The target is Enhancer of rudimentary homolog, from Galdieria.

Target sequence: MGFSPVLVLVQWNRNKSSKTFYEYPSLEEALQGLCSWYENQLRQVQPHLVRIRYEANDLLHFLQQLTQLECLLYDSREGKYIPYGKEWIKQRMLGFLTRKANMK

Starting nanobody binder, numbered sequentially along the chain: DVQLVESGGGLVQPGGSLRLSCAASESLSSISILAWYRQGPGEQRELVAVILASGNAGYADSVKGRFTISRDNAKNMVYLLMSNLRPEDTAVYYCNRLNDRPWGQGTQVTVSS

All structures and binding changes here are computed predictions, not laboratory measurements.

## Trial 1: position 98

The binder's L98, in CDR3, rests against target Y81. Might the variant with L to W at position 98 be expected to bind more poorly?

Result: Yes, poorer binding is expected, and the starting design remains the current lead. The variant has no reliable docked position. Tryptophan's double ring may be an awkward fit beside target Y81.

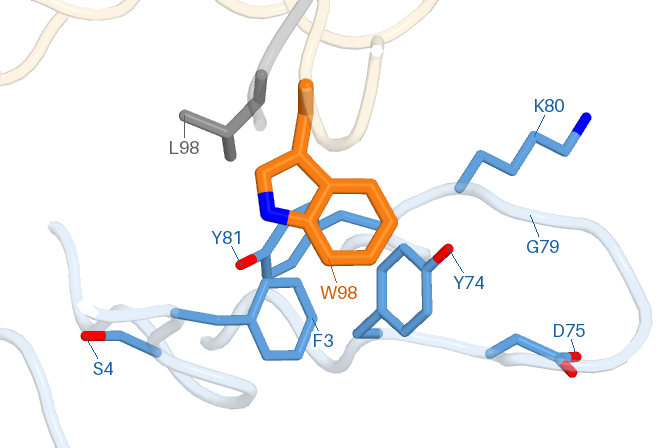
L to W at position 98, overlaid on the lead's pose near target F3 and Y81, with the old side chain gray, the new one orange and target residues blue. Dashes in these pictures mark polar contacts in a single prediction; some don't hold up in repeat predictions, and the text doesn't count them.

## Trial 2: positions 33 and 52

Binder I33, in CDR1, contacts target L72 and Y81, while binder L52, in CDR2, contacts target L9, E70 and L72. Do I to K at position 33 and L to W at position 52 make the association less stable?

Result: Yes, it is predicted to be less stable, and its geometry is uncertain. Either a charge or extra bulk could disturb this largely hydrophobic patch.

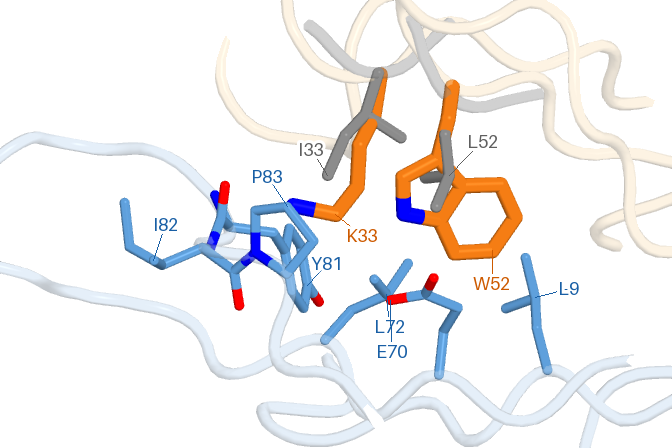
K33 and W52, overlaid on the lead's pose near target L9, E70, L72 and Y81.

## Trial 3: positions 52, 58 and 98

Binder L52 contacts target L9, E70 and L72, binder G58 grazes target L9, T20 and F21, and binder L98 meets target Y81. With L to F at position 52, G to N at position 58 and L to I at position 98, is the variant better, worse or tied?

Result: Worse, as predicted, with no trustworthy placement. Crowding where glycine lay close to the target is plausible, but any of the mutations could be responsible.

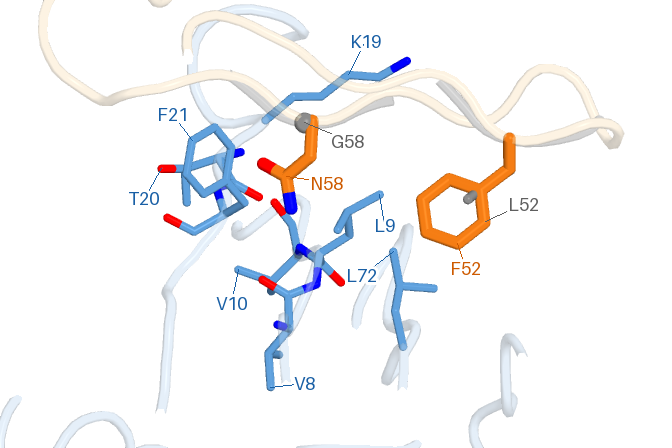
F52 and N58, overlaid on the lead's pose near target L9, T20, F21 and L72.

## Trial 4: position 98

Binder L98 leans on target Y81. Is L to V at position 98 expected to increase affinity?

Result: No; a decrease is expected, and the docking is unresolved. Valine is still hydrophobic, but branching next to the backbone may make it a poorer match for the tyrosine ring.

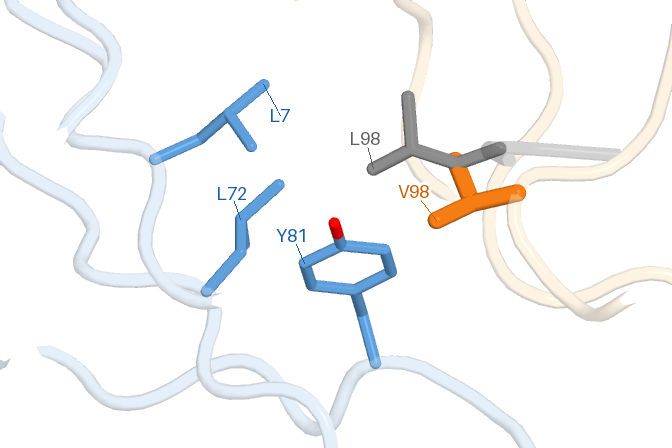
V98, overlaid on the lead's pose near target L7, L72 and Y81.

## Trial 5: positions 57, 58 and 98

Binder A57 makes a backbone hydrogen bond to target Q68, binder G58 skims target L9, T20 and F21, and binder L98 touches target Y81. Might A to M at position 57, G to Y at position 58 and L to V at position 98 be expected to weaken binding?

Result: Yes, poorer binding is expected, with no dependable arrangement. V98 is unfavorable alone, so the effect of the larger CDR2 side chains is unclear.

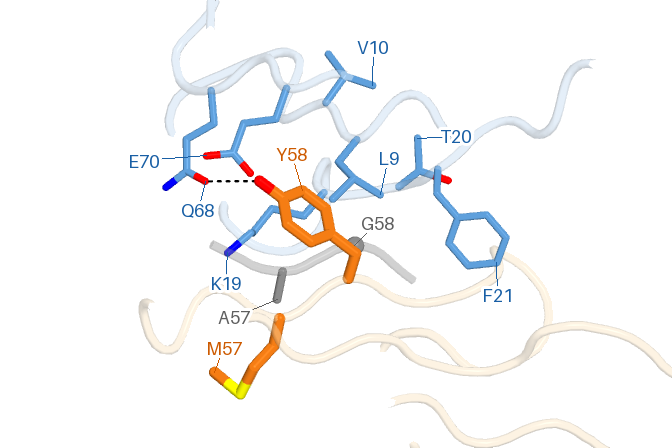
M57 and Y58 near target L9, K19, F21 and Q68.

## Trial 6: positions 32 and 57

Binder S32 has no steady target contact, and binder A57 hydrogen-bonds to target Q68 through its backbone. Do S to A at position 32 and A to S at position 57 make the association less stable?

Result: No, it is predicted to be more stable, and this variant becomes the current lead. Binder S57 keeps the backbone bond and adds a hydrogen bond to target K19, while binder A32 makes no lasting contact. The new hydroxyl is a plausible cause, though neither mutation is tested alone.

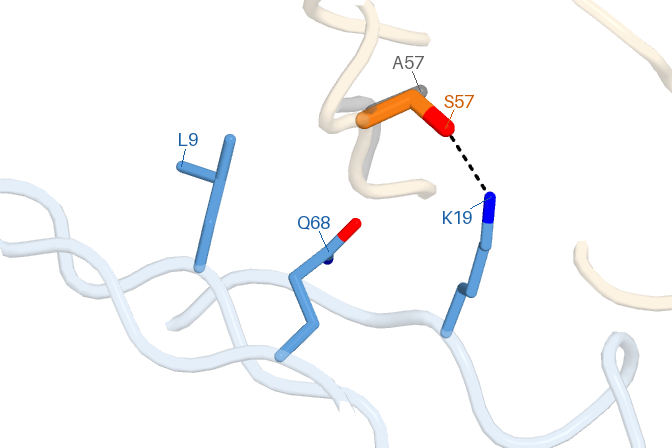
S57 near target L9, K19 and Q68.

## Trial 7: position 50

In the current lead, binder V50 lightly brushes target L7, L9, F21 and L72. Is the variant with Y in place of V at position 50 better, worse or tied?

Result: Far worse in the prediction, which cannot place it reliably. Light contact need not mean spare room: tyrosine probably overfills this hydrophobic space.

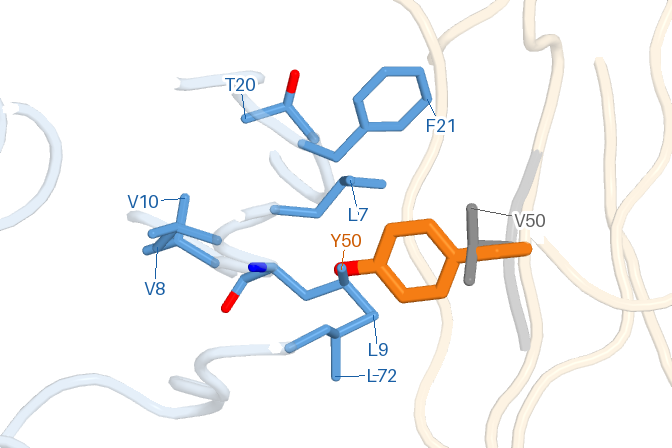
Y50, overlaid on the lead's pose near target L7, L9, F21 and L72.

## Trial 8: position 33

Binder I33 nestles against target L72 and Y81. Is I to W at position 33 expected to increase affinity?

Result: No; a large decrease is expected, and no convincing complex emerges. Tryptophan is hydrophobic too, so its size and shape are the likely problem.

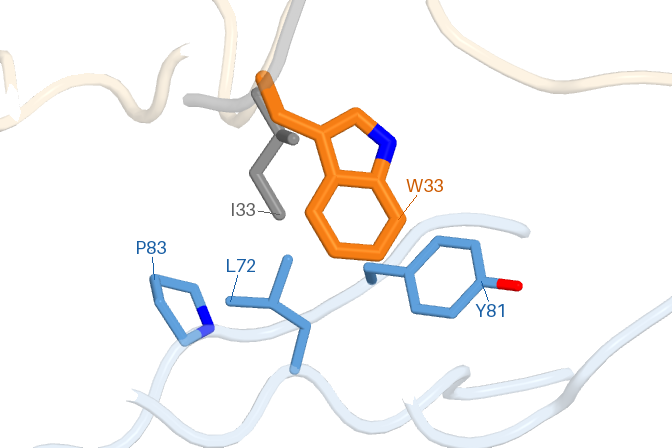
W33, overlaid on the lead's pose near target L72, Y81 and P83.

## Trial 9: position 99

Binder N99, in CDR3, lies against target F3 and Y81. Might the variant with N to P at position 99 be expected to bind more poorly?

Result: Yes, much poorer binding is expected, with the docking uncertain. Proline restricts the backbone and removes its NH, which may bend the loop away from these aromatic rings.

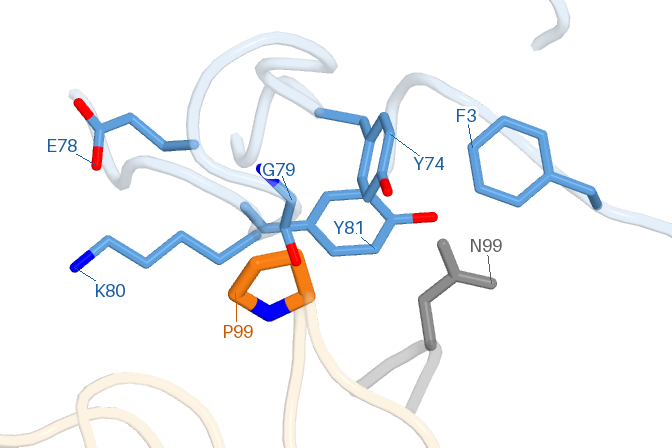
P99, overlaid on the lead's pose near target F3, G79 and Y81.

## Trial 10: position 100

Binder D100, in CDR3, makes no consistent target contact. Does D to K at position 100 make the association less stable?

Result: No, it is predicted to be far more stable, and the mutation joins A32 and S57 in the current lead. Binder K100 hydrogen-bonds to the backbone of target G79. Lysine has the reach and donor group that aspartate lacks, and its positive charge may also suit nearby target E78.

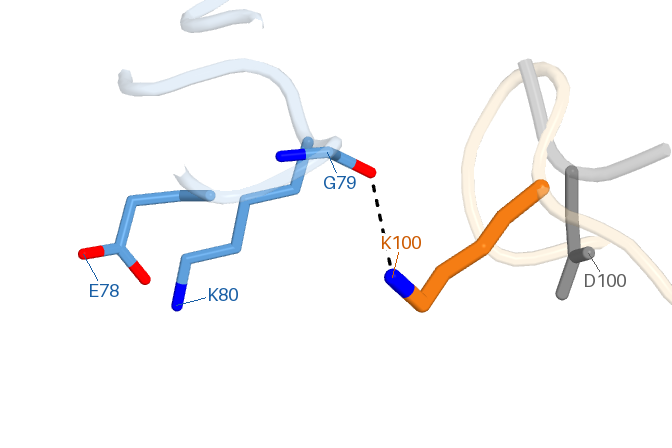
K100 near target E78, G79 and K80.

## Trial 11: position 56

Binder N56 touches target Q68 and E70 and hydrogen-bonds to the latter. Is the variant with N to S at position 56 better, worse or tied?

Result: A predicted tie, so the current lead keeps N56. Serine preserves these contacts, and binder S54 gains a hydrogen bond to target E70. Either small donor seems to satisfy the glutamate.

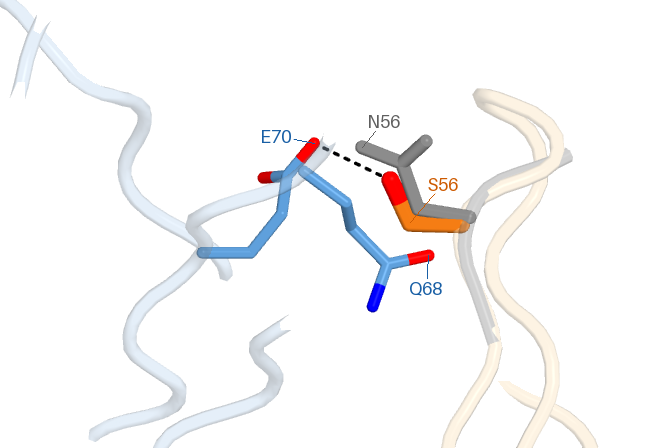
S56 near target Q68 and E70.

## Trial 12: positions 58 and 59

Binder G58 grazes target L9, K19, T20 and F21. Binder Y59 rests on target K19 and makes backbone hydrogen bonds with target T20 and F21. Are G to P at position 58 and Y to S at position 59 expected to increase affinity?

Result: No; a large decrease is expected, and the binder's placement is unreliable. Proline may distort the backbone pairing, or serine may leave target K19 uncovered.

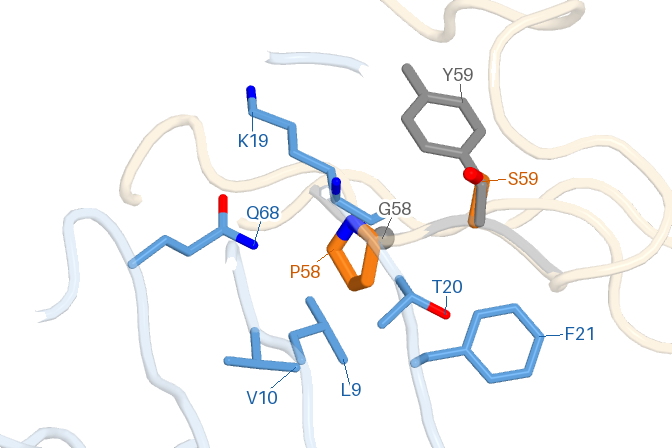
P58 and S59, overlaid on the lead's pose near target K19, T20 and F21.

## Trial 13: positions 59 and 98

Binder Y59 lies along target K19 and bonds through its backbone to target T20 and F21, while binder L98 contacts target Y81. Might Y to M at position 59 and L to E at position 98 be expected to weaken binding?

Result: Yes, much poorer binding is expected. Binder M59 makes backbone bonds with target K19 and T20 but loses the side-chain packing. Binder E98 touches target K80 and Y81, bonding to the latter's backbone. Elsewhere, binder S57 loses its bond to target K19, while binder K64 reaches target S17 and S18. The new contacts may not repay the lost ones or the cost of bringing a charge into the interface.

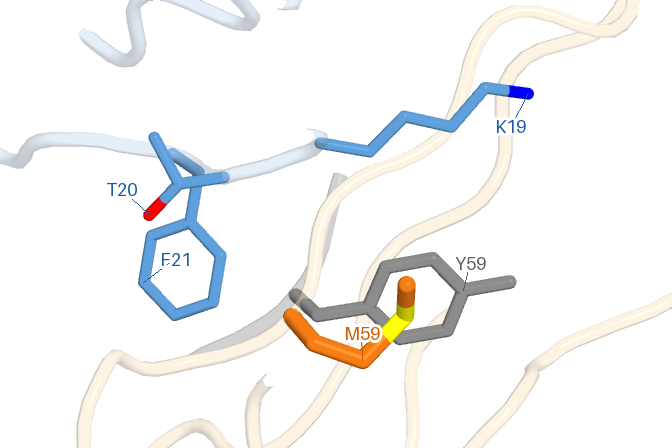
M59 near target K19, T20 and F21.

## Trial 14: positions 54 and 98

Binder S54 only just reaches target E70, and binder L98 sits against target Y81. Do S to N at position 54 and L to P at position 98 make the association less stable?

Result: No, predicted stability is about the same, and neither mutation is kept. Binder N54 hydrogen-bonds to target E70, and binder P98 still meets target Y81. Binder L47 and N99 gain contacts with target L7 and F3, respectively. Both mutations may be neutral, or their effects may cancel.

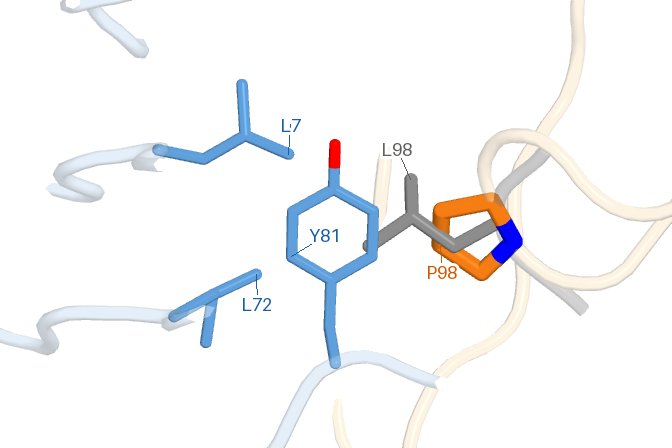
P98 near target L7, L72 and Y81.

## Trial 15: positions 56, 58 and 59

Binder N56 touches target Q68 and bonds to target E70, while binder G58 and Y59 run along target K19, T20 and F21. With N to Y at position 56, G to D at position 58 and Y to H at position 59, is the variant better, worse or tied?

Result: Far worse by prediction, with no well-defined docking. The mutations may together disrupt CDR2's fit against the target strand, though their separate effects are unknown.

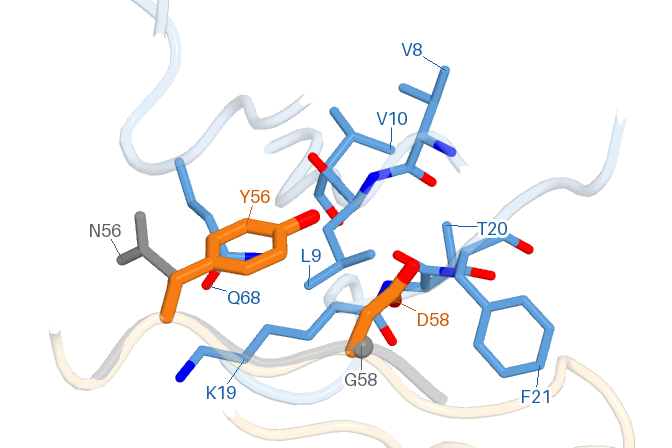
Y56 and D58, overlaid on the lead's pose near target L9, K19, F21 and Q68.

## Trial 16: positions 50 and 52

Binder V50 now contacts target L9, and binder L52 contacts target L9, E70 and L72. Are V to Y at position 50 and L to F at position 52 expected to increase affinity?

Result: No; a large decrease is expected, and the modelled complex is unreliable. Y50 alone gives a large predicted loss on an earlier lead, and a second ring apparently offers no rescue.

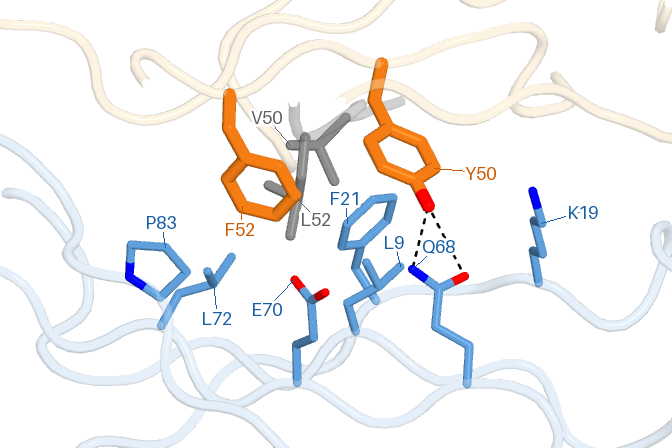
Y50 and F52 near target L9, F21, E70 and L72.

## Trial 17: positions 33, 56 and 100

Binder I33 contacts target L72 and Y81, binder N56 touches target Q68 and bonds to target E70, and binder K100 bonds to the backbone of target G79. Might I to L at position 33, N to K at position 56 and K to F at position 100 be expected to weaken binding?

Result: Yes, much poorer binding is expected, and the binder shifts on the target. Binder L33 keeps the same partners, and binder K56 forms a salt bridge with target E70, but binder F100 has no steady contact. Losing the lysine that helped in trial 10 is a likely contributor.

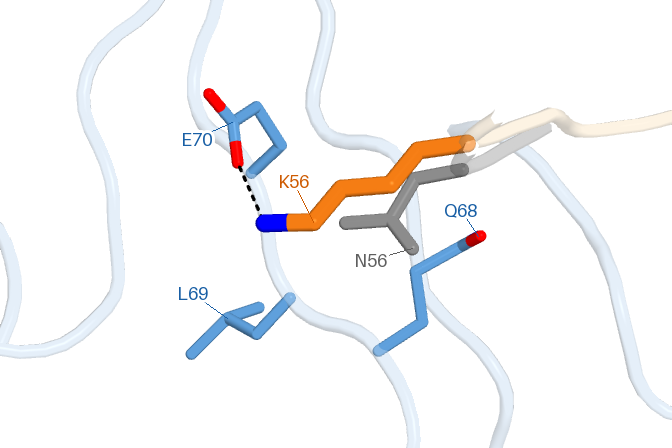
K56 near target Q68, L69 and E70.

## Trial 18: positions 30, 52 and 98

Binder S30 has no lasting target contact, binder L52 touches target L9, E70 and L72, and binder L98 meets target Y81. Do S to N at position 30, L to V at position 52 and L to F at position 98 make the association less stable?

Result: No, it is predicted to be more stable, and this variant becomes the current lead. Binder F98 spans target S4, L7, E23 and Y81, binder V52 keeps target L9 and L72, and binder N30 stays uninvolved. Binder I33, V50 and S54 gain contacts with target L7, F21 and E70, respectively. Binder Y59 and D61 lose their bonds with target F21 and T20, respectively. A single ring at position 98 may fit where tryptophan does not, perhaps helped by the smaller V52, but no mutation is isolated.

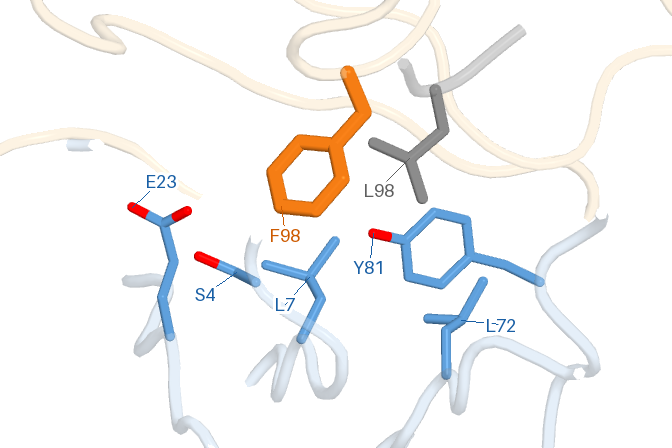
F98 near target S4, L7, E23, L72 and Y81.

## What the target asks of a binder

The best design comes from trial 18 and carries N30, A32, V52, S57, F98 and K100. It is predicted to bind far better than the start, with a confidently modelled interface.

Final sequence: DVQLVESGGGLVQPGGSLRLSCAASESLSNIAILAWYRQGPGEQRELVAVIVASGNSGYADSVKGRFTISRDNAKNMVYLLMSNLRPEDTAVYYCNRFNKRPWGQGTQVTVSS

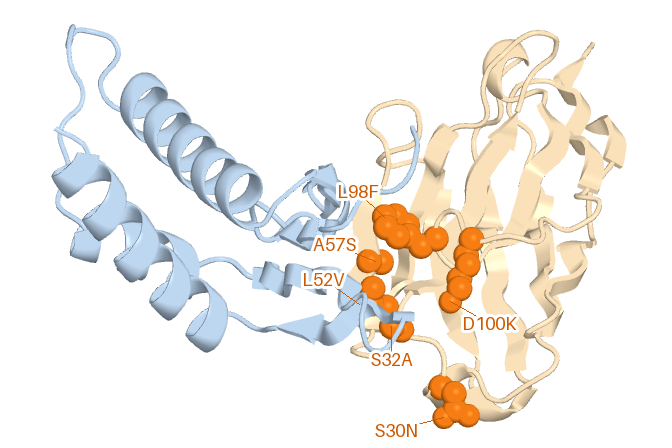
The final complex, with the target pale blue, the binder pale orange and side chains that differ from the start as orange spheres.

The predictions favor compact hydrophobic side chains at binder positions 33, 50 and 52, facing target L7, L9, F21, L72 and Y81. Binder framework residues L47 and A60 also cover target F21. Phenylalanine at position 98 extends this patch, though it is tested only in combination.

Around that core, they favor small hydrogen-bond donors at binder positions 54 and 56 for target E70, and serine at 57 for target K19. Binder G58 and Y59, beside the target strand, are best retained, although the evidence comes from combined mutations. The clearest single predicted gain is lysine at position 100, reaching the backbone of target G79.

The predictions disfavor tryptophan at binder positions 33 and 98, tyrosine at 50, valine at 98 and proline at 99. Large rings at position 52 appear only in poorer combinations and also warrant caution.